# Side-chain changes in a minibinder against a Paenibacillus carrier domain-containing protein

The target was a carrier domain-containing protein from Paenibacillus.

Target sequence: MNRTEWTKEHIAGYVQAQIKEQLQLEEDVAPDDELASYGMDSFASMSLVVAFETNFDIVFEDEELLFENFATLQHMVDSICGKLQP

Starting binder sequence: SLREEIRETRERFKEFFDRVMSPFADDERVYEEAERIFDEEDRALEAEGLSEAAIEAYADSILLEFIRLAREARRRAA

In silico complex, binder last:
Amino acid sequence: MNRTEWTKEHIAGYVQAQIKEQLQLEEDVAPDDELASYGMDSFASMSLVVAFETNFDIVFEDEELLFENFATLQHMVDSICGKLQP
Amino acid sequence: SLREEIRETRERFKEFFDRVMSPFADDERVYEEAERIFDEEDRALEAEGLSEAAIEAYADSILLEFIRLAREARRRAA
Repeated sequence: MNRTEWTKEHIAGYVQAQIKEQLQLEEDVAPDDELASYGMDSFASMSLVVAFETNFDIVFEDEELLFENFATLQHMVDSICGKLQP
Repeated sequence: SLREEIRETRERFKEFFDRVMSPFADDERVYEEAERIFDEEDRALEAEGLSEAAIEAYADSILLEFIRLAREARRRAA
């Protein structure tokens, strides 16, 4: 199956929307904001993992599920881009 | 209290499970495996003893197992 053409901007927009839904935020987070300060916890993080794996048809390695890989919006986008690879 | 914290954690897991696994509601293996995961992790927590660190490890372990379960269910539904 050919990969869908996911631009980095498209991925970031989806990730932003998912973060806002999980944390019930009305405003966008900055790419480097520490999401723990917005209430991100293990349950929210893993809900996002399931959403990302389903939407992008990817699978994160167990080592990639570490908290530091999902600490910011930018980390999430980078992780997704890494799994999709051009 | 730590017992109250465990109770709240289990409630969050039931909500998490329902949210992520609802597309696979007809897959009985999902429910059987979830029950085994809870039983195994409950036993591990009892053996280790109650502490904030033990409850956190308990929660992290179940979350990782549920992600694997969702992946397997998604693969079966494909």

All structures and outcomes below were computed, and none was checked by experiment.

## 1. Arg12→Val

Judged against the starting design, the first parent, Arg12→Val conferred no appreciable change in predicted binding. Arg12, on the binder's first helix, formed a salt bridge with target Asp41 and rested against target Phe43. Valine, short and uncharged, made no lasting contact with the target. The contacts did not explain why this loss was tolerated. The parent kept Arg12.

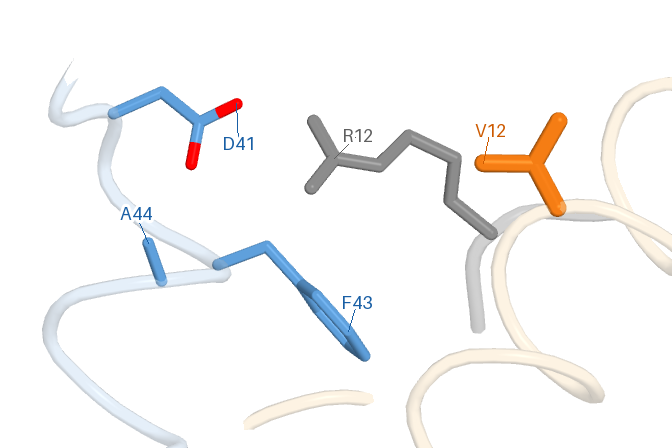
Arg12→Val, with the old side chain in gray, the new one in orange and target residues Asp41, Phe43 and Ala44 in blue. These views use one predicted model apiece and draw its polar contacts as dashes; the description keeps to bonds found in a majority of the models.

## 2. Ala70→His

The change evaluated next was Ala70→His, and the result was a tighter predicted binder than the parent. Ala70, on the binder's third helix, had no persistent contact with the target, whereas the larger histidine reached target Val50. Its ring probably helped by covering a nonpolar surface beyond the reach of a methyl group. Binder Arg19 also gained a hydrogen bond to target Ser47, which may have contributed. This mutant became the parent.

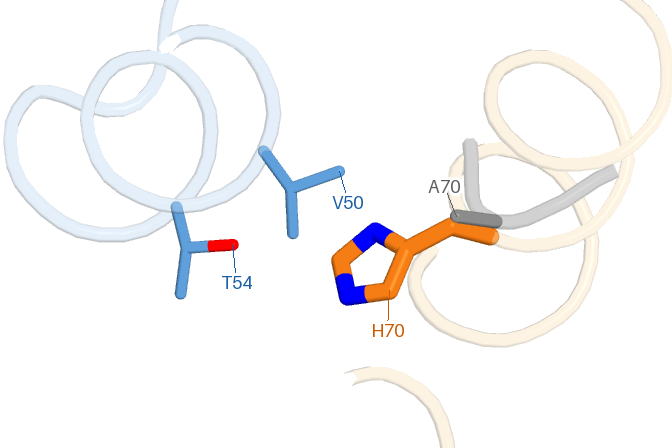
Ala70→His beside target Val50 and Thr54.

## 3. Arg12→Tyr

Arg12→Tyr appeared detrimental to predicted binding. The salt bridge to target Asp41 disappeared, and the tyrosine only grazed target Phe43, against which the arginine had packed. Aromatic rings can pair well when their geometry allows it, but this one seemed to offer little in return for the lost charge. The change was dropped.

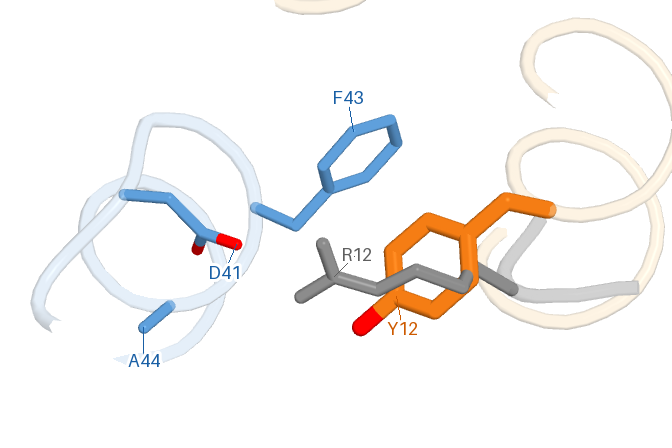
Arg12→Tyr with target Asp41, Phe43 and Ala44.

## 4. Leu63→Ile

Following Leu63→Ile, the modelled complex showed impaired binding relative to the parent. Leu63, on the binder's third helix, nestled among target Ser42, Phe43 and Met46. Isoleucine still met the serine and methionine but no longer reached the phenylalanine. The two side chains are isomers of similar hydrophobicity, so shape was the likely cause: isoleucine branches nearer the backbone and places its bulk differently. Leu63 stayed.

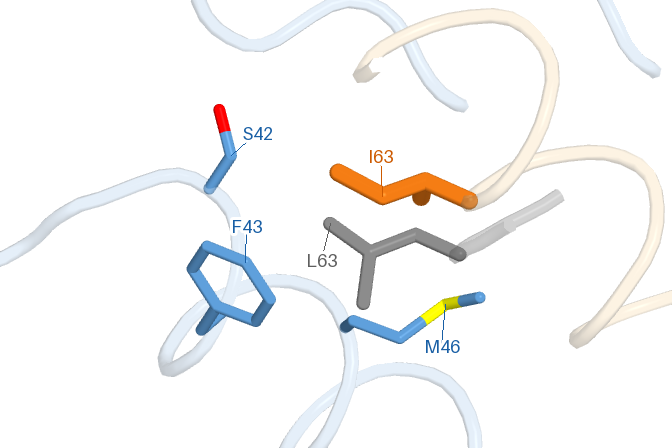
Leu63→Ile among target Ser42, Phe43 and Met46.

## 5. Ile67→Val

Next to the parent, the Ile67→Val mutant was predicted to bind the target better. One helical turn beyond binder Leu63, Ile67 lay against target Met46 and Val49. Valine, a carbon smaller, kept only the methionine contact in this model.

Elsewhere, binder Ala59 came to rest on target Phe43, and binder Arg71 gained a salt bridge to target Asp62. Trimming the side chain may have let the third helix settle more favorably, with benefits on either side of the change. Val67 was carried forward alongside His70.

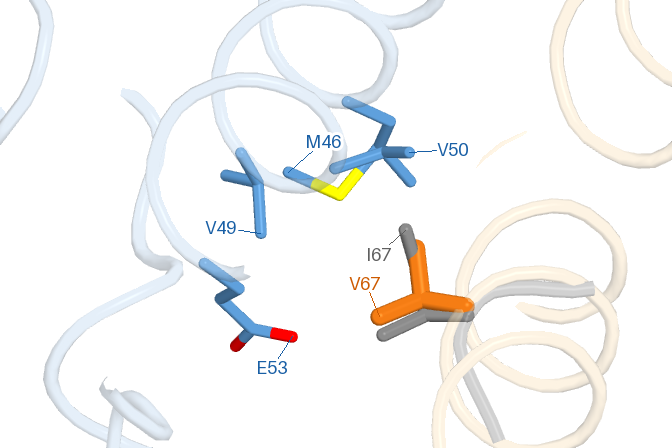
Ile67→Val facing target Met46, Val49, Val50 and Glu53.

## 6. Val20→Ile

When binding was assessed for Val20→Ile, the mutant was predicted to bind about as strongly as the parent. At this first-helix position, both side chains touched target Val50, so the extra carbon found no new partner. The salt bridge between binder Arg71 and target Asp62 was lost without evident cost. The parent retained Val20.

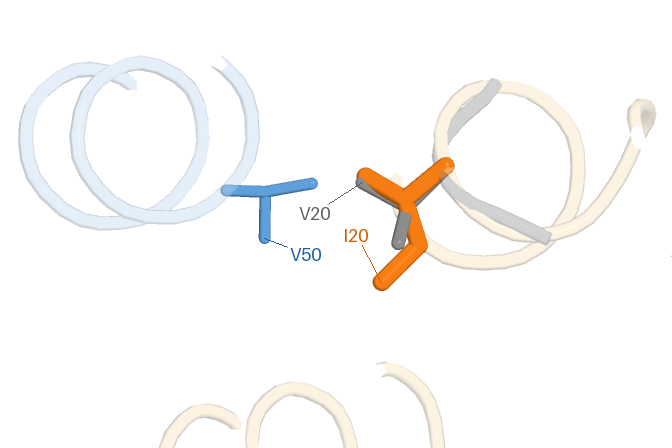
Val20→Ile next to target Val50.

## 7. Arg74→Thr

Compared with the parent, Arg74→Thr conferred greatly diminished binding in the prediction. Near the end of the binder's third helix, Arg74 lay along target Thr54, formed a salt bridge with target Asp57 and hydrogen-bonded to the backbone of target Ile58. Threonine maintained none of these interactions, presumably because it lacked both the reach and the positive charge.

At the other end of the interface, target Phe43 gained contact with binder Phe16 and lost it with binder Ala59, hinting at a wider shift. Arg74 was kept.

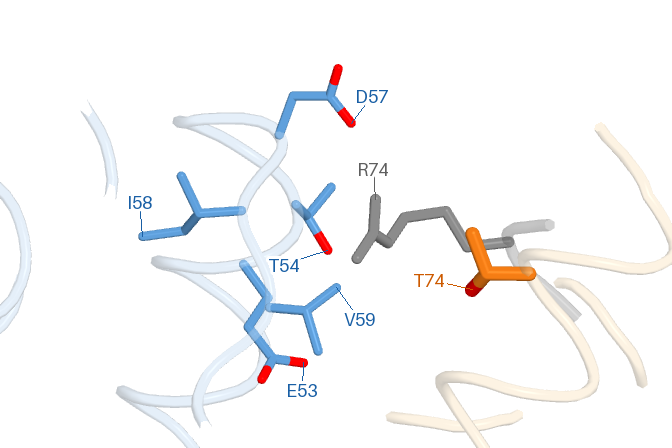
Arg74→Thr with target Glu53, Thr54, Asp57, Ile58 and Val59.

## 8. Arg71→Glu

Evaluating Arg71→Glu gave a far looser predicted binder than the parent. From the binder's third helix, Arg71 had formed salt bridges with target Glu53 and Asp62, leaned on target Val59 and donated a hydrogen bond to the backbone of target Phe60.

The mutant could not be placed reliably on the target, so its contacts were unknown. A reasonable inference was that a negative charge between two acidic residues turned attraction into repulsion. The change was discarded.

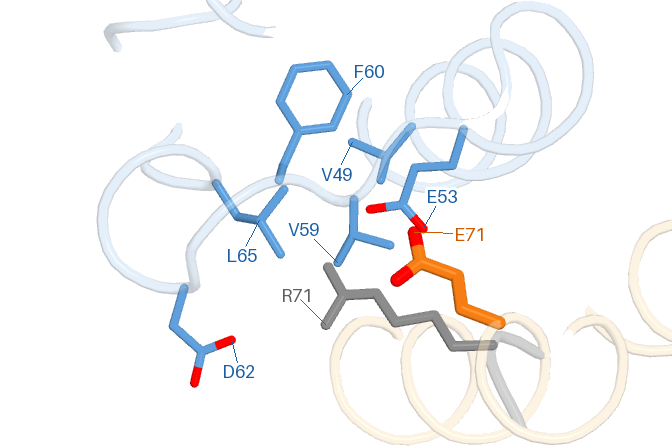
Arg71→Glu, overlaid on the parent's pose, with target Val49, Glu53, Val59, Phe60, Asp62 and Leu65.

## 9. Phe13→Leu

Phe13→Leu appeared beneficial to predicted binding. Both the old and the new residue, on the binder's first helix, packed against target Phe43. Elsewhere, binder Arg71 lost its salt bridge to target Asp62, so the contacts offered no clear reason for the gain. Possibly the smaller leucine fitted beside the target's ring more easily than another rigid ring did. Leu13 joined Val67 and His70 in the new parent.

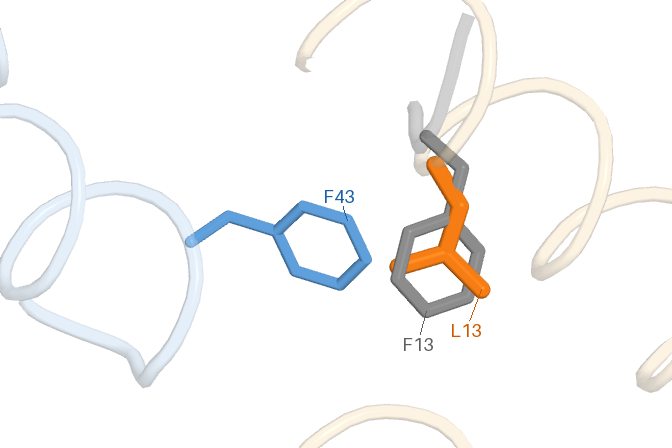
Phe13→Leu beside target Phe43.

## 10. Ala34→Arg

After Ala34→Arg, the complex showed essentially unchanged computed binding. Position 34 sat on the binder's second helix, away from the interface, and neither alanine nor arginine engaged the target. The added charge apparently had no partner within reach, and the parent stayed as it was.

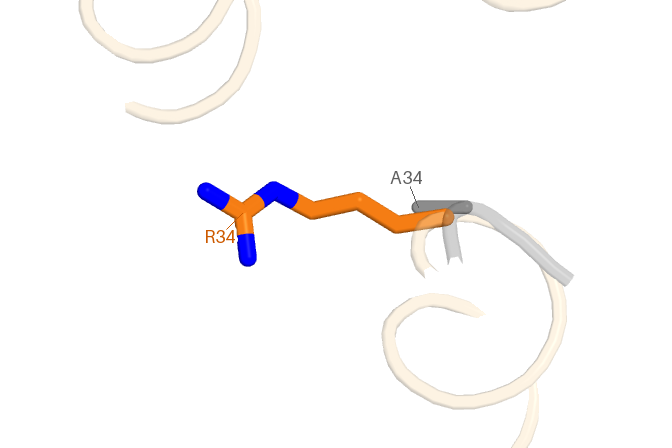
Ala34→Arg, with no target residue near enough to be drawn.

## 11. Ala57→Arg

Set beside the parent, the Ala57→Arg mutant was expected to bind about equally well. Although the binder's third helix supplied much of the interface, neither residue at position 57 made sustained contact with the target. Side chains project all around a helix, and this one probably pointed away from the binding face. Ala57 remained.

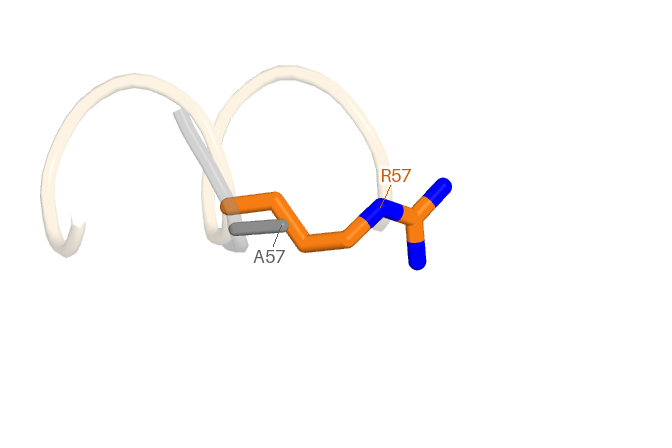
Ala57→Arg, with no target residue close enough to appear.

## 12. Arg12→Val

Arg12→Val was assessed again, now in a parent carrying Leu13, Val67 and His70, and the mutant was predicted to bind less strongly than that parent. Valine touched target Phe43 this time but could not replace the salt bridge to target Asp41. Binder Ala59 also lost its contact with target Phe43.

The same change had been neutral in the starting design. The intervening changes may have made this end of the interface more dependent on the arginine, although no mutant isolated which one was responsible. Arg12 was retained.

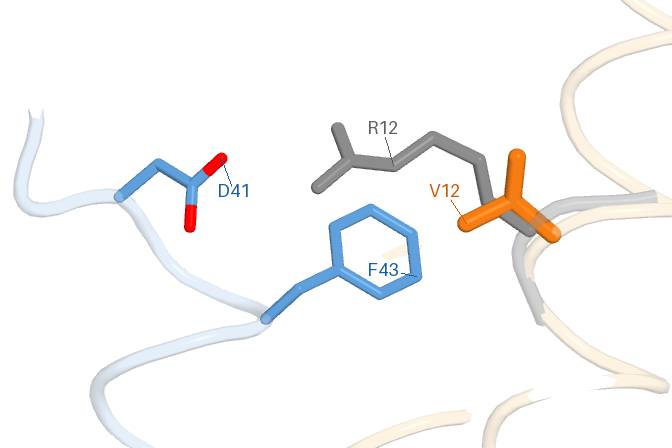
Arg12→Val near target Asp41 and Phe43.

## 13. Phe16→Leu

Judged against the parent, Phe16→Leu reduced predicted binding. Phe16, on the binder's first helix, covered target Met46 and Ser47, while leucine contacted target Phe43 and Met46. The hydrogen bond from binder Arg19 to target Ser47 vanished as well. The broad ring seemed to span this surface in a way leucine could not, perhaps also supporting the nearby arginine. The swap that had helped at binder position 13 thus failed a turn away, and Phe16 stayed.

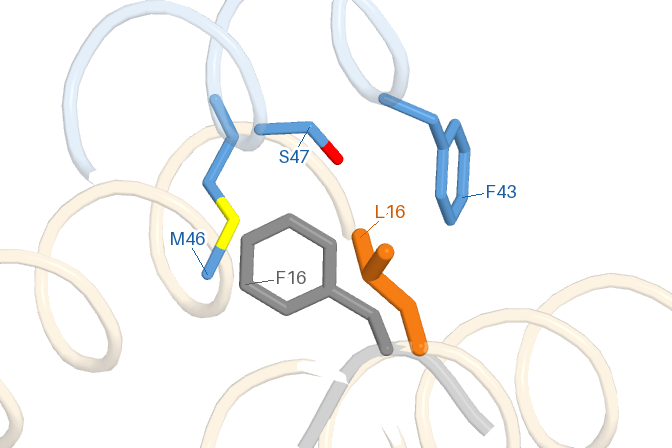
Phe16→Leu with target Phe43, Met46 and Ser47.

## 14. Arg68→Lys

With Arg68→Lys under evaluation, the result was about as tight a predicted binder as the parent. Arg68, on the binder's third helix, formed a salt bridge with target Asp62, and lysine did the same. A positive charge on a long, flexible side chain seemed sufficient for that pairing. The change was not adopted.

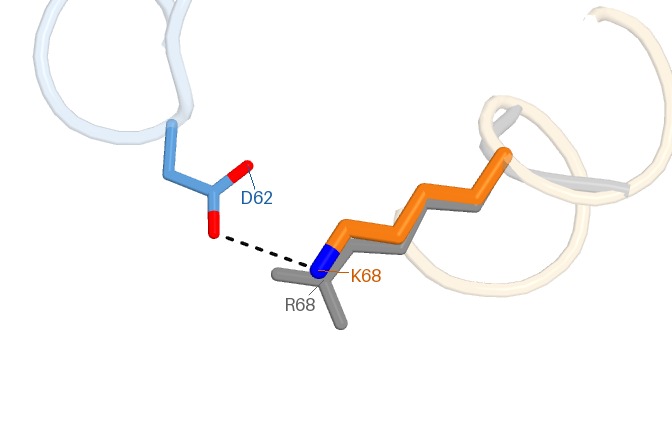
Arg68→Lys opposite target Asp62.

## 15. Arg19→Lys

Arg19→Lys appeared inconsequential for modelled binding. From the binder's first helix, either residue hydrogen-bonded to target Ser47. A serine hydroxyl can accept a hydrogen bond from an ammonium or a guanidinium group, which probably made the two interchangeable here. The parent kept Arg19.

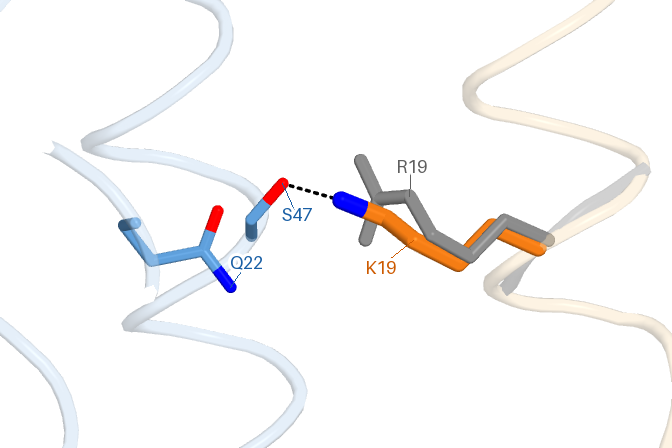
Arg19→Lys near target Gln22 and Ser47.

## 16. Arg71→Asn

Following Arg71→Asn, the complex showed much the same predicted binding as the parent's. Arg71 had a salt bridge to target Glu53, a contact with target Val59 and a hydrogen bond to the backbone of target Phe60. Asparagine hydrogen-bonded to the glutamate and still touched the valine, but gave up the backbone bond. Binder Leu64 meanwhile gained contact with target Leu65, perhaps making up some of the difference.

Since a neutral residue was tolerated, the earlier damage from glutamate probably owed more to adding a negative charge than to removing a positive one. Arg71 remained in the parent.

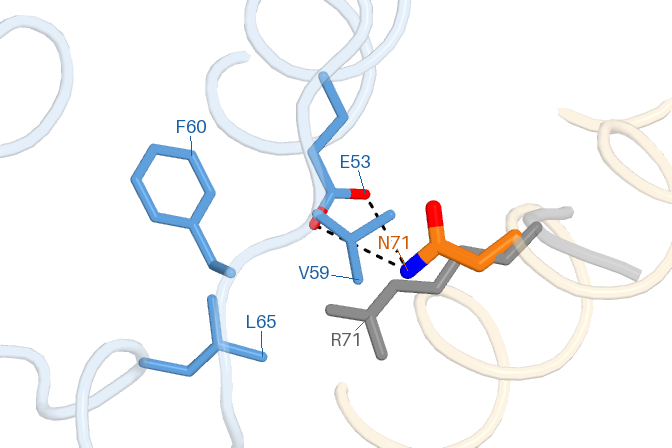
Arg71→Asn among target Glu53, Val59, Phe60 and Leu65.

## 17. Asp60→Glu

Assessed for binding to the target, the Asp60→Glu mutant was computed to bind about as strongly as the parent. Asp60, on the binder's third helix, hydrogen-bonded to target Ser42. Glutamate preserved that bond, suggesting that the site could accommodate the same carboxylate on a longer side chain. Asp60 was kept.

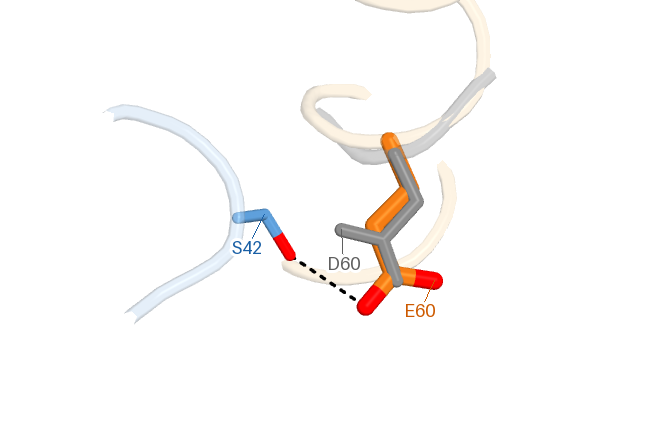
Asp60→Glu beside target Ser42.

## The resulting design and what the target wants

The best design overall was mutant 9, which combined Phe13→Leu, Ile67→Val and Ala70→His. It was predicted to bind far better than the starting design, and its interface was modelled with confidence.

Final binder sequence: SLREEIRETRERLKEFFDRVMSPFADDERVYEEAERIFDEEDRALEAEGLSEAAIEAYADSILLEFVRLHREARRRAA

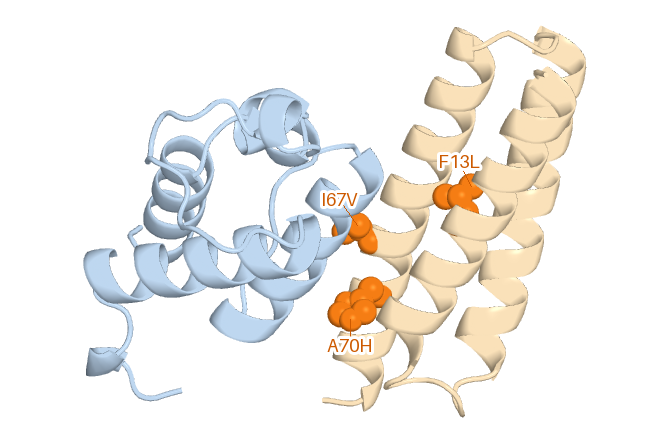
The whole final complex, with the target in pale blue, the binder in pale orange and the side chains that differ from the start as orange spheres.

The predictions favored a binder whose first and third helices covered the target's nonpolar patch of Phe43, Met46, Val49 and Val50. Binder Leu13, Ala59 and Leu63 gathered around target Phe43, and binder Phe16, Leu63 and Val67 around target Met46, with Val67 also touching target Val49 in the final model. Binder Val20 and His70 met target Val50. Fit seemed to matter more than bulk: the smaller leucine and valine were preferred at binder positions 13 and 67, rings at 16 and 70, and leucine over its isomer at 63, while position 20 accepted valine or isoleucine.

Around that patch, the predictions favored long, positive side chains facing the target's acids, particularly binder Arg74 at target Asp57 and, in the improved designs, binder Arg12 at target Asp41. Binder position 71 did well with a hydrogen-bond donor for target Glu53, either arginine or asparagine. Binder positions 19 and 68 accepted arginine or lysine, and position 60 took either acidic residue. Adding arginine outside the interface brought no predicted gain.

The binder residues that the predictions most clearly disfavored were glutamate at 71 and threonine at 74, followed by tyrosine or, in the later parent, valine at 12, leucine at 16 and isoleucine at 63.